The target was a HicB-like antitoxin domain-containing protein from Hyphomicrobiales. Its binding site comprised a largely hydrophobic loop, the short strand that follows it, and a helical surface bearing both nonpolar and charged side chains.

Target sequence: MFRYYAIVRKDEGSAFGIEFPDFPCVFSAADEEKDIVAKAIEALQLYFEDVDKYPQPTSYDTLVSRTEIKQSLAEGAFLISVPLIVNDTEVVRANVTFERGLLNAIDNAAKTRGLSRSAFLANAAKHEIET

Starting binder, a 125-residue nanobody: QVQLVESGGGSVQAGGSLRLSCAASGTTSSIVTVGWFRQAPGKEREGVAALRVKRGKTYYADSVKGRFTVSLDNAKNTVYLQMNSLKPEDTALYYCAAIEGYFTDPFSPGYYGYWGQGTQVTVSA

The two are predicted to dock like this:
Amino acid sequence: MFRYYAIVRKDEGSAFGIEFPDFPCVFSAADEEKDIVAKAIEALQLYFEDVDKYPQPTSYDTLVSRTEIKQSLAEGAFLISVPLIVNDTEVVRANVTFERGLLNAIDNAAKTRGLSRSAFLANAAKHEIET
Amino acid sequence: QVQLVESGGGSVQAGGSLRLSCAASGTTSSIVTVGWFRQAPGKEREGVAALRVKRGKTYYADSVKGRFTVSLDNAKNTVYLQMNSLKPEDTALYYCAAIEGYFTDPFSPGYYGYWGQGTQVTVSA
């Protein structure tokens, strides 16, 4: 998993604009603050559908030393750290062990939501990783 | 700069087929997405299909899914729109467009910086 900085900007009356210093050709936007990270992840996932190599993320100290970044921050932009799970969707089998009581609770929760055990666990893990 | 020229429009009876071509010239190596849009008289321009150039991922509007196919010939710098099972409601001026960046909505015309002049498609009942 990688973490890349995004720079976020909001002008009056507009959506939050999202750009990536490590990926100048990647853009996103969010209508509400709560959606910024999800929209940023979506844009990077789109880029990595085409590009197989994950560049070394630029550090905070390096980014804030750049003139254009300093100017953007002075104008009210802010940096966020965007988590990215590697884009590999091949399904593989894995064996896991649980305490019986927890596994029963997992299965009941999955059934209540109309999910398989695997789908429930994957959703829960993704949520934990991306927050 | 990128120039886009559409061709292959014409008149066809309902149920027929047409293939549109979009020939690209100029600095085409920078193109990330090619989209097809259409505009019927009195209606807003709408996205029809799009293709991400590098890996050939395709996107279709629900109204054309299963009937239209977008494809790329890299050697000719040409994107095709194969239109099958045409309906009178497909009658429109069809535009080719291109973007140099990655944007999540391939059907928003405001993201496209390069546009062709359009080619007319007319489908008779």

All structures and effects on binding were computed rather than measured. Residues were numbered sequentially along each chain, not by an antibody scheme.

In the starting model, binder CDR3 residue Tyr102 formed backbone hydrogen bonds with target Cys25 and Phe27. It also lay against target Cys25, Val26, Leu46, Tyr47 and Asp50, and hydrogen-bonded to Asp50. Binder Phe103 rested on target Phe27, and binder Thr104 on target Glu42 and Ala43. In CDR2, Arg52, Lys54, Arg55 and Lys57 faced an acidic patch around target Glu49 and Asp50. Each trial was made from, and compared with, the best design up to that point, termed the working design.

Trial 1 introduced G101V, and the modelled interface improved greatly. The CDR3 glycine had only grazed target Cys25 and Phe27, whereas valine packed against both, and binder Phe103 gained contact with target Ser28. The small branched side chain probably filled a gap beside the hydrophobic loop and may also have stiffened CDR3. The replacement was carried forward.

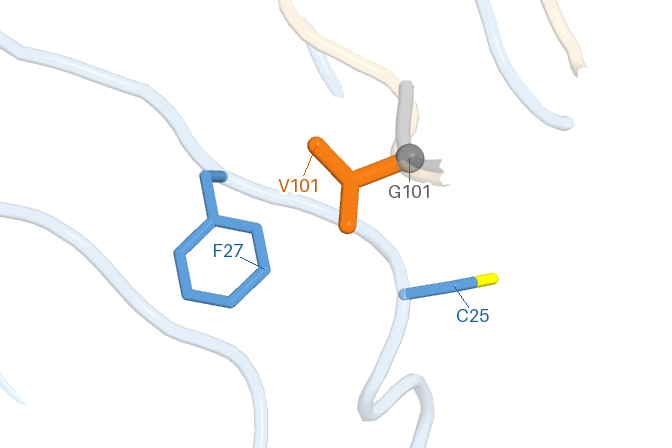
G101V is shown with target Cys25 and Phe27, with the old side chain in gray, the new one in orange and target residues in blue. Only one of the repeated predictions is pictured each time, with dashes for its possible hydrogen bonds; a bond that most other predictions lack is treated as absent in the text.

In trial 2, Y59W+Y102R underperformed in silico by a wide margin and was discarded. The variant could not be placed reliably on the target, so its contacts were unknown. Binder Tyr59, in CDR2, had only brushed target Leu46, while Tyr102 had bridged the target's loop and helix. A positive charge in that largely nonpolar space was the likelier cause, although the replacements were not separated.

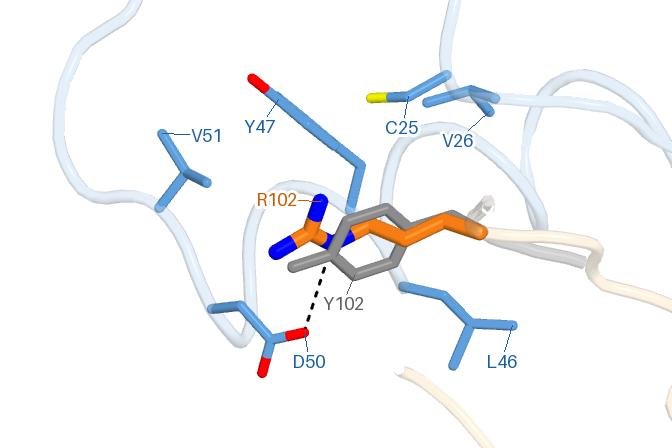
Y102R is shown with target Cys25, Val26, Leu46, Tyr47 and Asp50.

With Y102D+T104M+Y111R in trial 3, the modelled interface deteriorated sharply, and the working design was retained. Again, no dependable binding geometry emerged. Besides removing the Tyr102 ring, these CDR3 replacements lengthened Thr104, which had fitted against target Glu42, Ala43 and Leu46, and removed Tyr111, which had leaned on target Phe27. Exchanging aromatic rings for charges plausibly undermined the hydrophobic core of the interface.

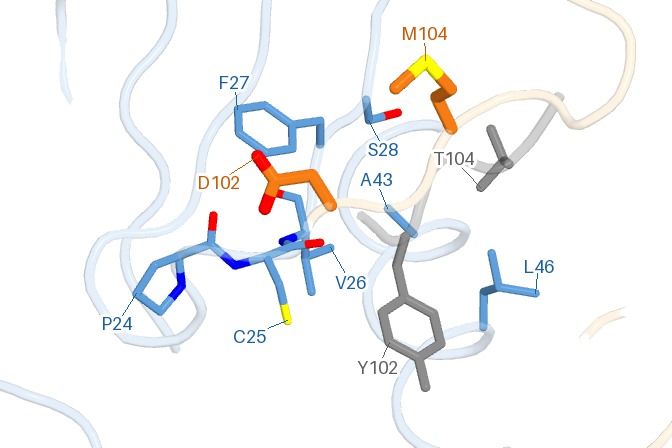
Y102D+T104M is shown on the earlier design's pose, with target Cys25, Val26, Phe27, Ser28, Ala43 and Leu46.

Trial 4 tested R55N+D105E+P106F, which outperformed the working design in silico and took its place. In CDR2, Arg55 had bonded to the backbone of target Glu49 and Asp50 and paired with target Asp52; asparagine instead hydrogen-bonded to Glu49. In CDR3, neither Asp105 nor Pro106 had made persistent contact. The longer Glu105 now formed a salt bridge with target Lys39, and Phe106 covered target Leu46. Binder Thr104 lost contact with Leu46 but gained a hydrogen bond to target Ser28, and binder Lys57 settled against Glu49. The wider CDR3 footprint may have accounted for the gain, but no replacement was isolated.

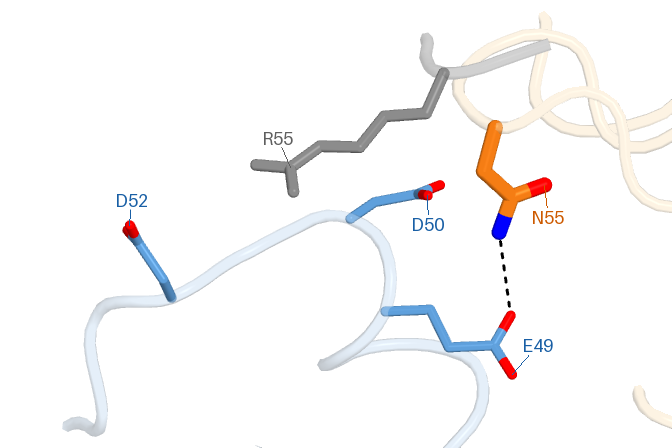
R55N is shown with target Glu49, Asp50 and Asp52.

K57R+F106W, in trial 5, underperformed in silico and was not kept. Binder Arg57 preserved the salt bridge to target Glu49 but lacked the lysine's packing against it. Binder Trp106 contacted target Leu46 as phenylalanine had, and binder Phe103 reached target Ala29. The larger side chains thus found no new partners, though these modest differences did not clearly explain the decline.

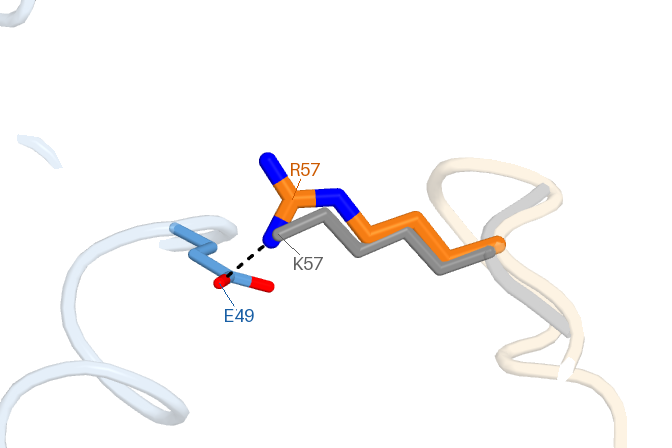
K57R is shown with target Glu49.

Trial 6 made the single CDR3 replacement Y111I, and the modelled interface deteriorated. Tyrosine had lain against target Phe27, whereas isoleucine made no lasting contact, presumably because it lacked the ring's reach and flat surface. A new contact between binder Phe103 and target Ala29 did not compensate, and Tyr111 was retained.

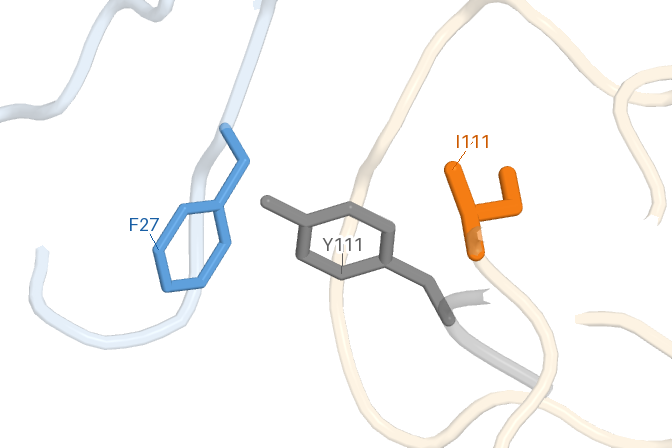
Y111I is shown with target Phe27.

In trial 7, Y59Q+V101R underperformed in silico and was set aside. Binder Gln59 lost the tyrosine's marginal contact with target Leu46, while Arg101 still packed against target Cys25 and Phe27. Binder Thr104 regained contact with Leu46 but lost its hydrogen bond to target Ser28. A long, charged side chain may have suited the hydrophobic loop less well than valine, although an effect of Y59Q could not be excluded.

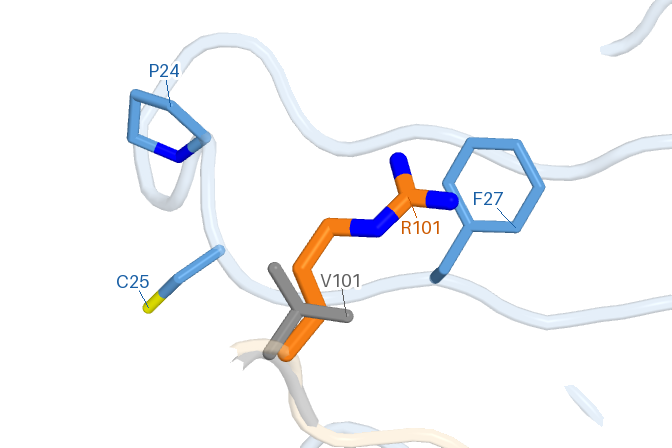
V101R is shown with target Pro24, Cys25 and Phe27.

Trial 8 combined K54R+I99A; the modelled interface improved, and both replacements entered the working design. In CDR2, Arg54 stayed against target Asp50 without the lysine's hydrogen bond to its backbone. CDR3 position 99 had no persistent target contact before or after. Elsewhere, binder Arg52 hydrogen-bonded to the backbone of target Leu46, and binder Glu105 gained packing with target Ser28 and a hydrogen bond to the backbone of target Ala29. Binder Lys57 and Phe103 lost their packing with target Glu49 and Ser28, respectively. The benefit may therefore have come from a resettling of the binder loops and could not be assigned to either replacement.

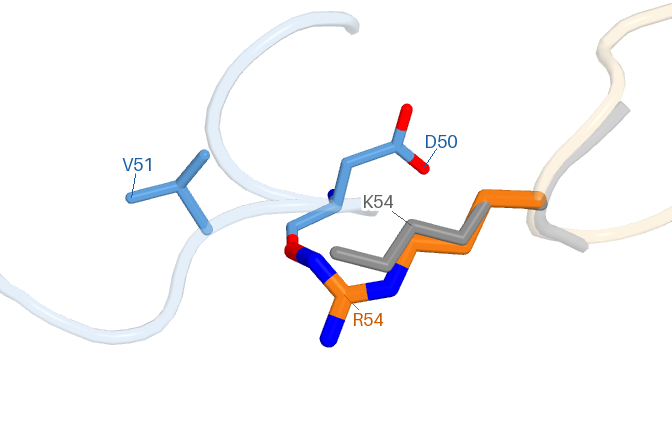
K54R is shown with target Asp50 and Val51.

After R52W in trial 9, the modelled interface deteriorated severely. This CDR2 arginine had formed salt bridges with target Glu49 and Asp50, hydrogen-bonded to the backbone of target Leu46 and packed against that residue. Tryptophan preserved only the packing. The result suggested that nonpolar bulk could not substitute for charge and hydrogen bonding at the acidic end of the helix, and Arg52 was kept.

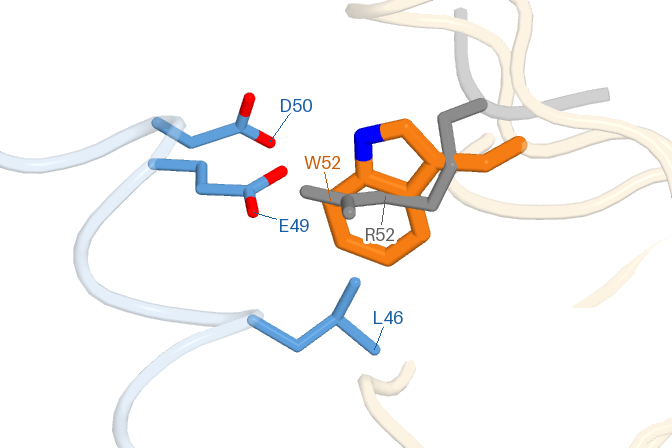
R52W is shown with target Leu46, Glu49 and Asp50.

The trial 10 variant, K57R+F103Y, underperformed in silico and was dropped. Binder Arg57 maintained the salt bridge with target Glu49, and Tyr103 extended the CDR3 ring's contact from target Phe27 to Ser28 and Ala29. However, binder Thr104 lost its hydrogen bond to Ser28, and binder Glu105 lost its packing there and its bond to the Ala29 backbone. The added hydroxyl may have crowded these neighbours away from the target strand.

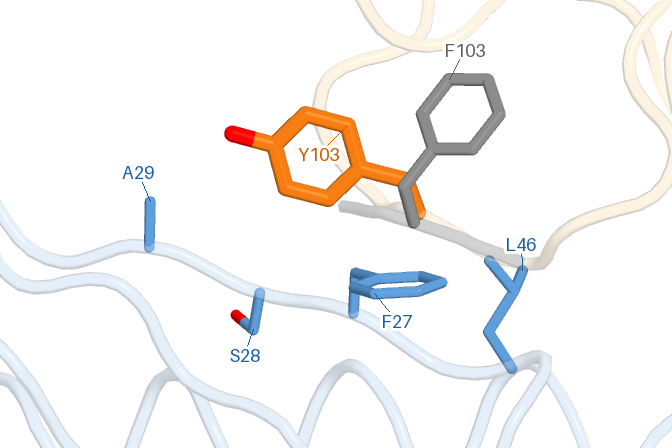
F103Y is shown with target Phe27, Ser28, Ala29 and Leu46.

Trial 11 introduced K57R+Y102V+T104Q, which greatly underperformed in silico and was rejected. Binder Val102 kept the backbone hydrogen bonds to the target loop and touched target Val26, Leu46 and Tyr47, but lost the tyrosine's packing with target Cys25 and all contact with Asp50. Binder Gln104 hydrogen-bonded to target Ser28 and Glu42 without threonine's close packing, and binder Phe103 and Glu105 also lost packing. Binder Arg57 added contact with target Glu49 alongside its salt bridge, apparently too little to offset a looser CDR3.

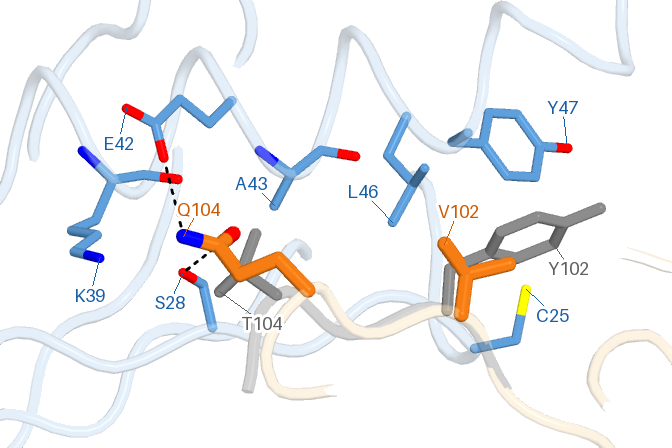
Y102V+T104Q is shown with target Cys25, Ser28, Glu42, Ala43, Leu46 and Tyr47.

With K57Y+Y102S+F106Q in trial 12, the modelled interface deteriorated steeply, leaving the working design unchanged. Binder Ser102 retained the backbone hydrogen bonds but packed only against target Val26, and Gln106 scarcely reached target Leu46, which phenylalanine had covered. Binder Tyr57 touched target Glu49 without the lysine's salt bridge, and binder Arg52 lost its bridge to that residue too. Backbone pairing appeared insufficient once both nonpolar packing and charge pairing were reduced.

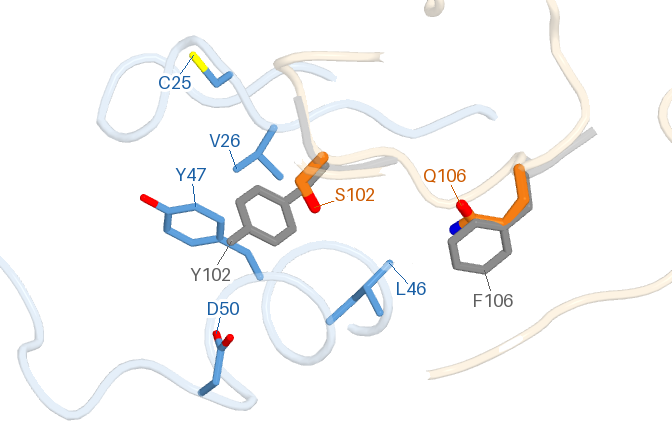
Y102S+F106Q is shown with target Cys25, Val26, Leu46, Tyr47 and Asp50.

In trial 13, N55L+K57R+F103M performed on a par with the working design in silico and was not adopted. Binder Leu55 exchanged a hydrogen bond to target Glu49 for packing, and Arg57 added packing there while keeping the salt bridge. Binder Met103 only skimmed target Phe27 and Leu46, in place of the ring's firmer contact with Phe27. Either these positions were tolerant, or small gains and losses cancelled.

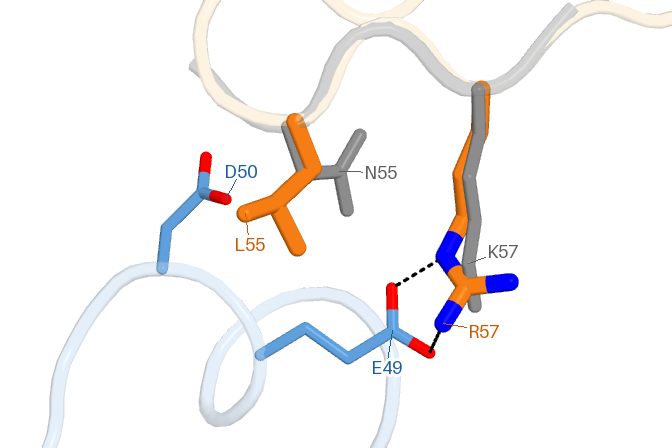
N55L+K57R is shown with target Glu49 and Asp50.

R52K+Y102E+Y111P, in trial 14, underperformed heavily in silico and was discarded. No reliable arrangement of the complex was obtained. Glutamate at binder position 102 would have brought a negative charge close to target Asp50, proline removed the ring that had met target Phe27, and lysine may not have reproduced arginine's network with target Leu46, Glu49 and Asp50. Their separate contributions remained unresolved.

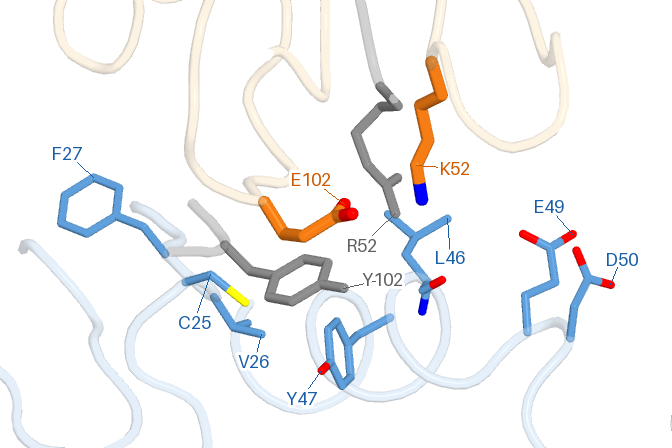
R52K+Y102E is shown with target Cys25, Val26, Phe27, Leu46, Tyr47, Glu49 and Asp50.

Trial 15 tested R54N, which left the modelled interface about as favorable as before. Like arginine, the CDR2 asparagine lay against target Asp50, and it added a hydrogen bond to it, while binder Lys57 regained packing with target Glue49. A positive charge therefore seemed dispensable at binder position 54. With no clear gain, Arg54 stayed.

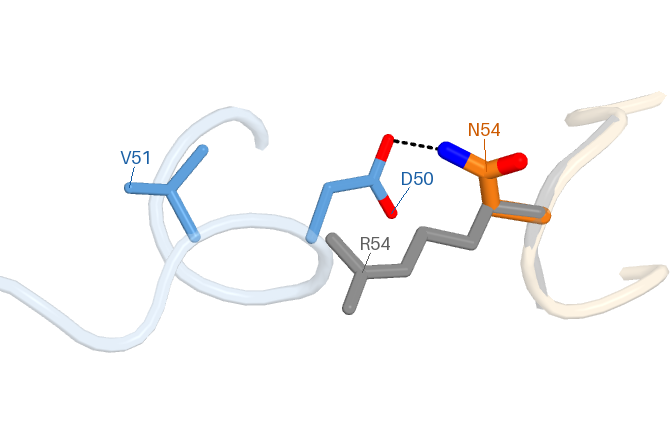
R54N is shown with target Asp50 and Val51.

In trial 16, Y102R+F103L+Y111H caused the modelled interface to deteriorate greatly and was not carried forward. The variant's position on the target was uncertain. Binder Tyr102 had spanned the target's loop and helix, and Phe103 and Tyr111 had both contacted target Phe27. The outcome was consistent with a need for this aromatic cluster, without singling out any member.

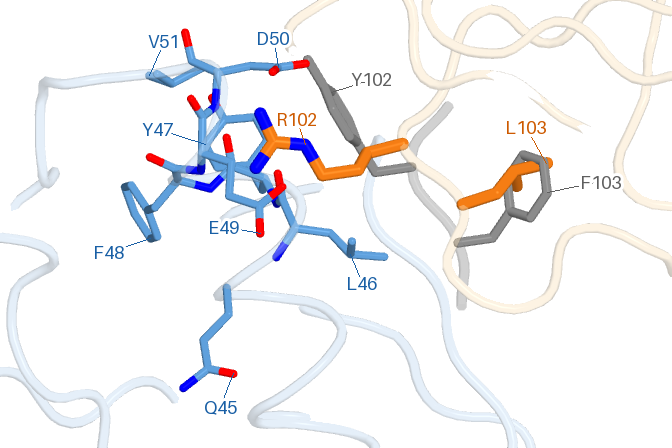
Y102R+F103L is shown on the earlier design's pose, with target Leu46, Tyr47, Glu49 and Asp50.

The best design overall was that of trial 8, carrying K54R+R55N+I99A+G101V+D105E+P106F. It far outperformed the starting nanobody in silico, and its interface was predicted with confidence.

Final sequence: QVQLVESGGGSVQAGGSLRLSCAASGTTSSIVTVGWFRQAPGKEREGVAALRVRNGKTYYADSVKGRFTVSLDNAKNTVYLQMNSLKPEDTALYYCAAAEVYFTEFFSPGYYGYWGQGTQVTVSA

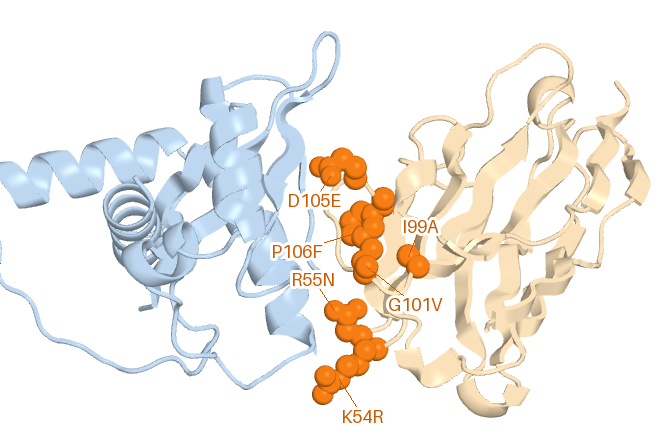
The final complex is shown with the target in pale blue, the binder in pale orange and the side chains that differ from the start as orange spheres.

Taken together, the predictions favored a nonpolar, aromatic CDR3 surface against target Cys25, Val26 and Phe27. Single replacements supported valine over glycine at binder position 101 and tyrosine over isoleucine at 111. Binder Tyr102 appeared central, combining backbone pairing, ring packing and a hydrogen bond to target Asp50. Every variant with a charged or smaller residue there fared far worse, although each also carried other replacements. The favored CDR3 further placed Phe103 on target Phe27, a compact Thr104 between the target's strand and helix, an acidic Glu105 beside target Lys39, and a hydrophobic Phe106 over target Leu46. Those preferences rested on combined replacements only.

At target Glu49 and Asp50, the predictions favored arginine at binder position 52, accompanied by Lys57. Binder position 54 accepted a neutral polar residue, and position 55 did not appear to need a charge. The models argued against trading Arg52 for an uncharged aromatic residue, shrinking Tyr102, removing the Tyr111 ring or placing charges against the target's hydrophobic loop. Variants with larger side chains at binder positions 57, 103 or 104, or with tryptophan at 106, brought no predicted advantage.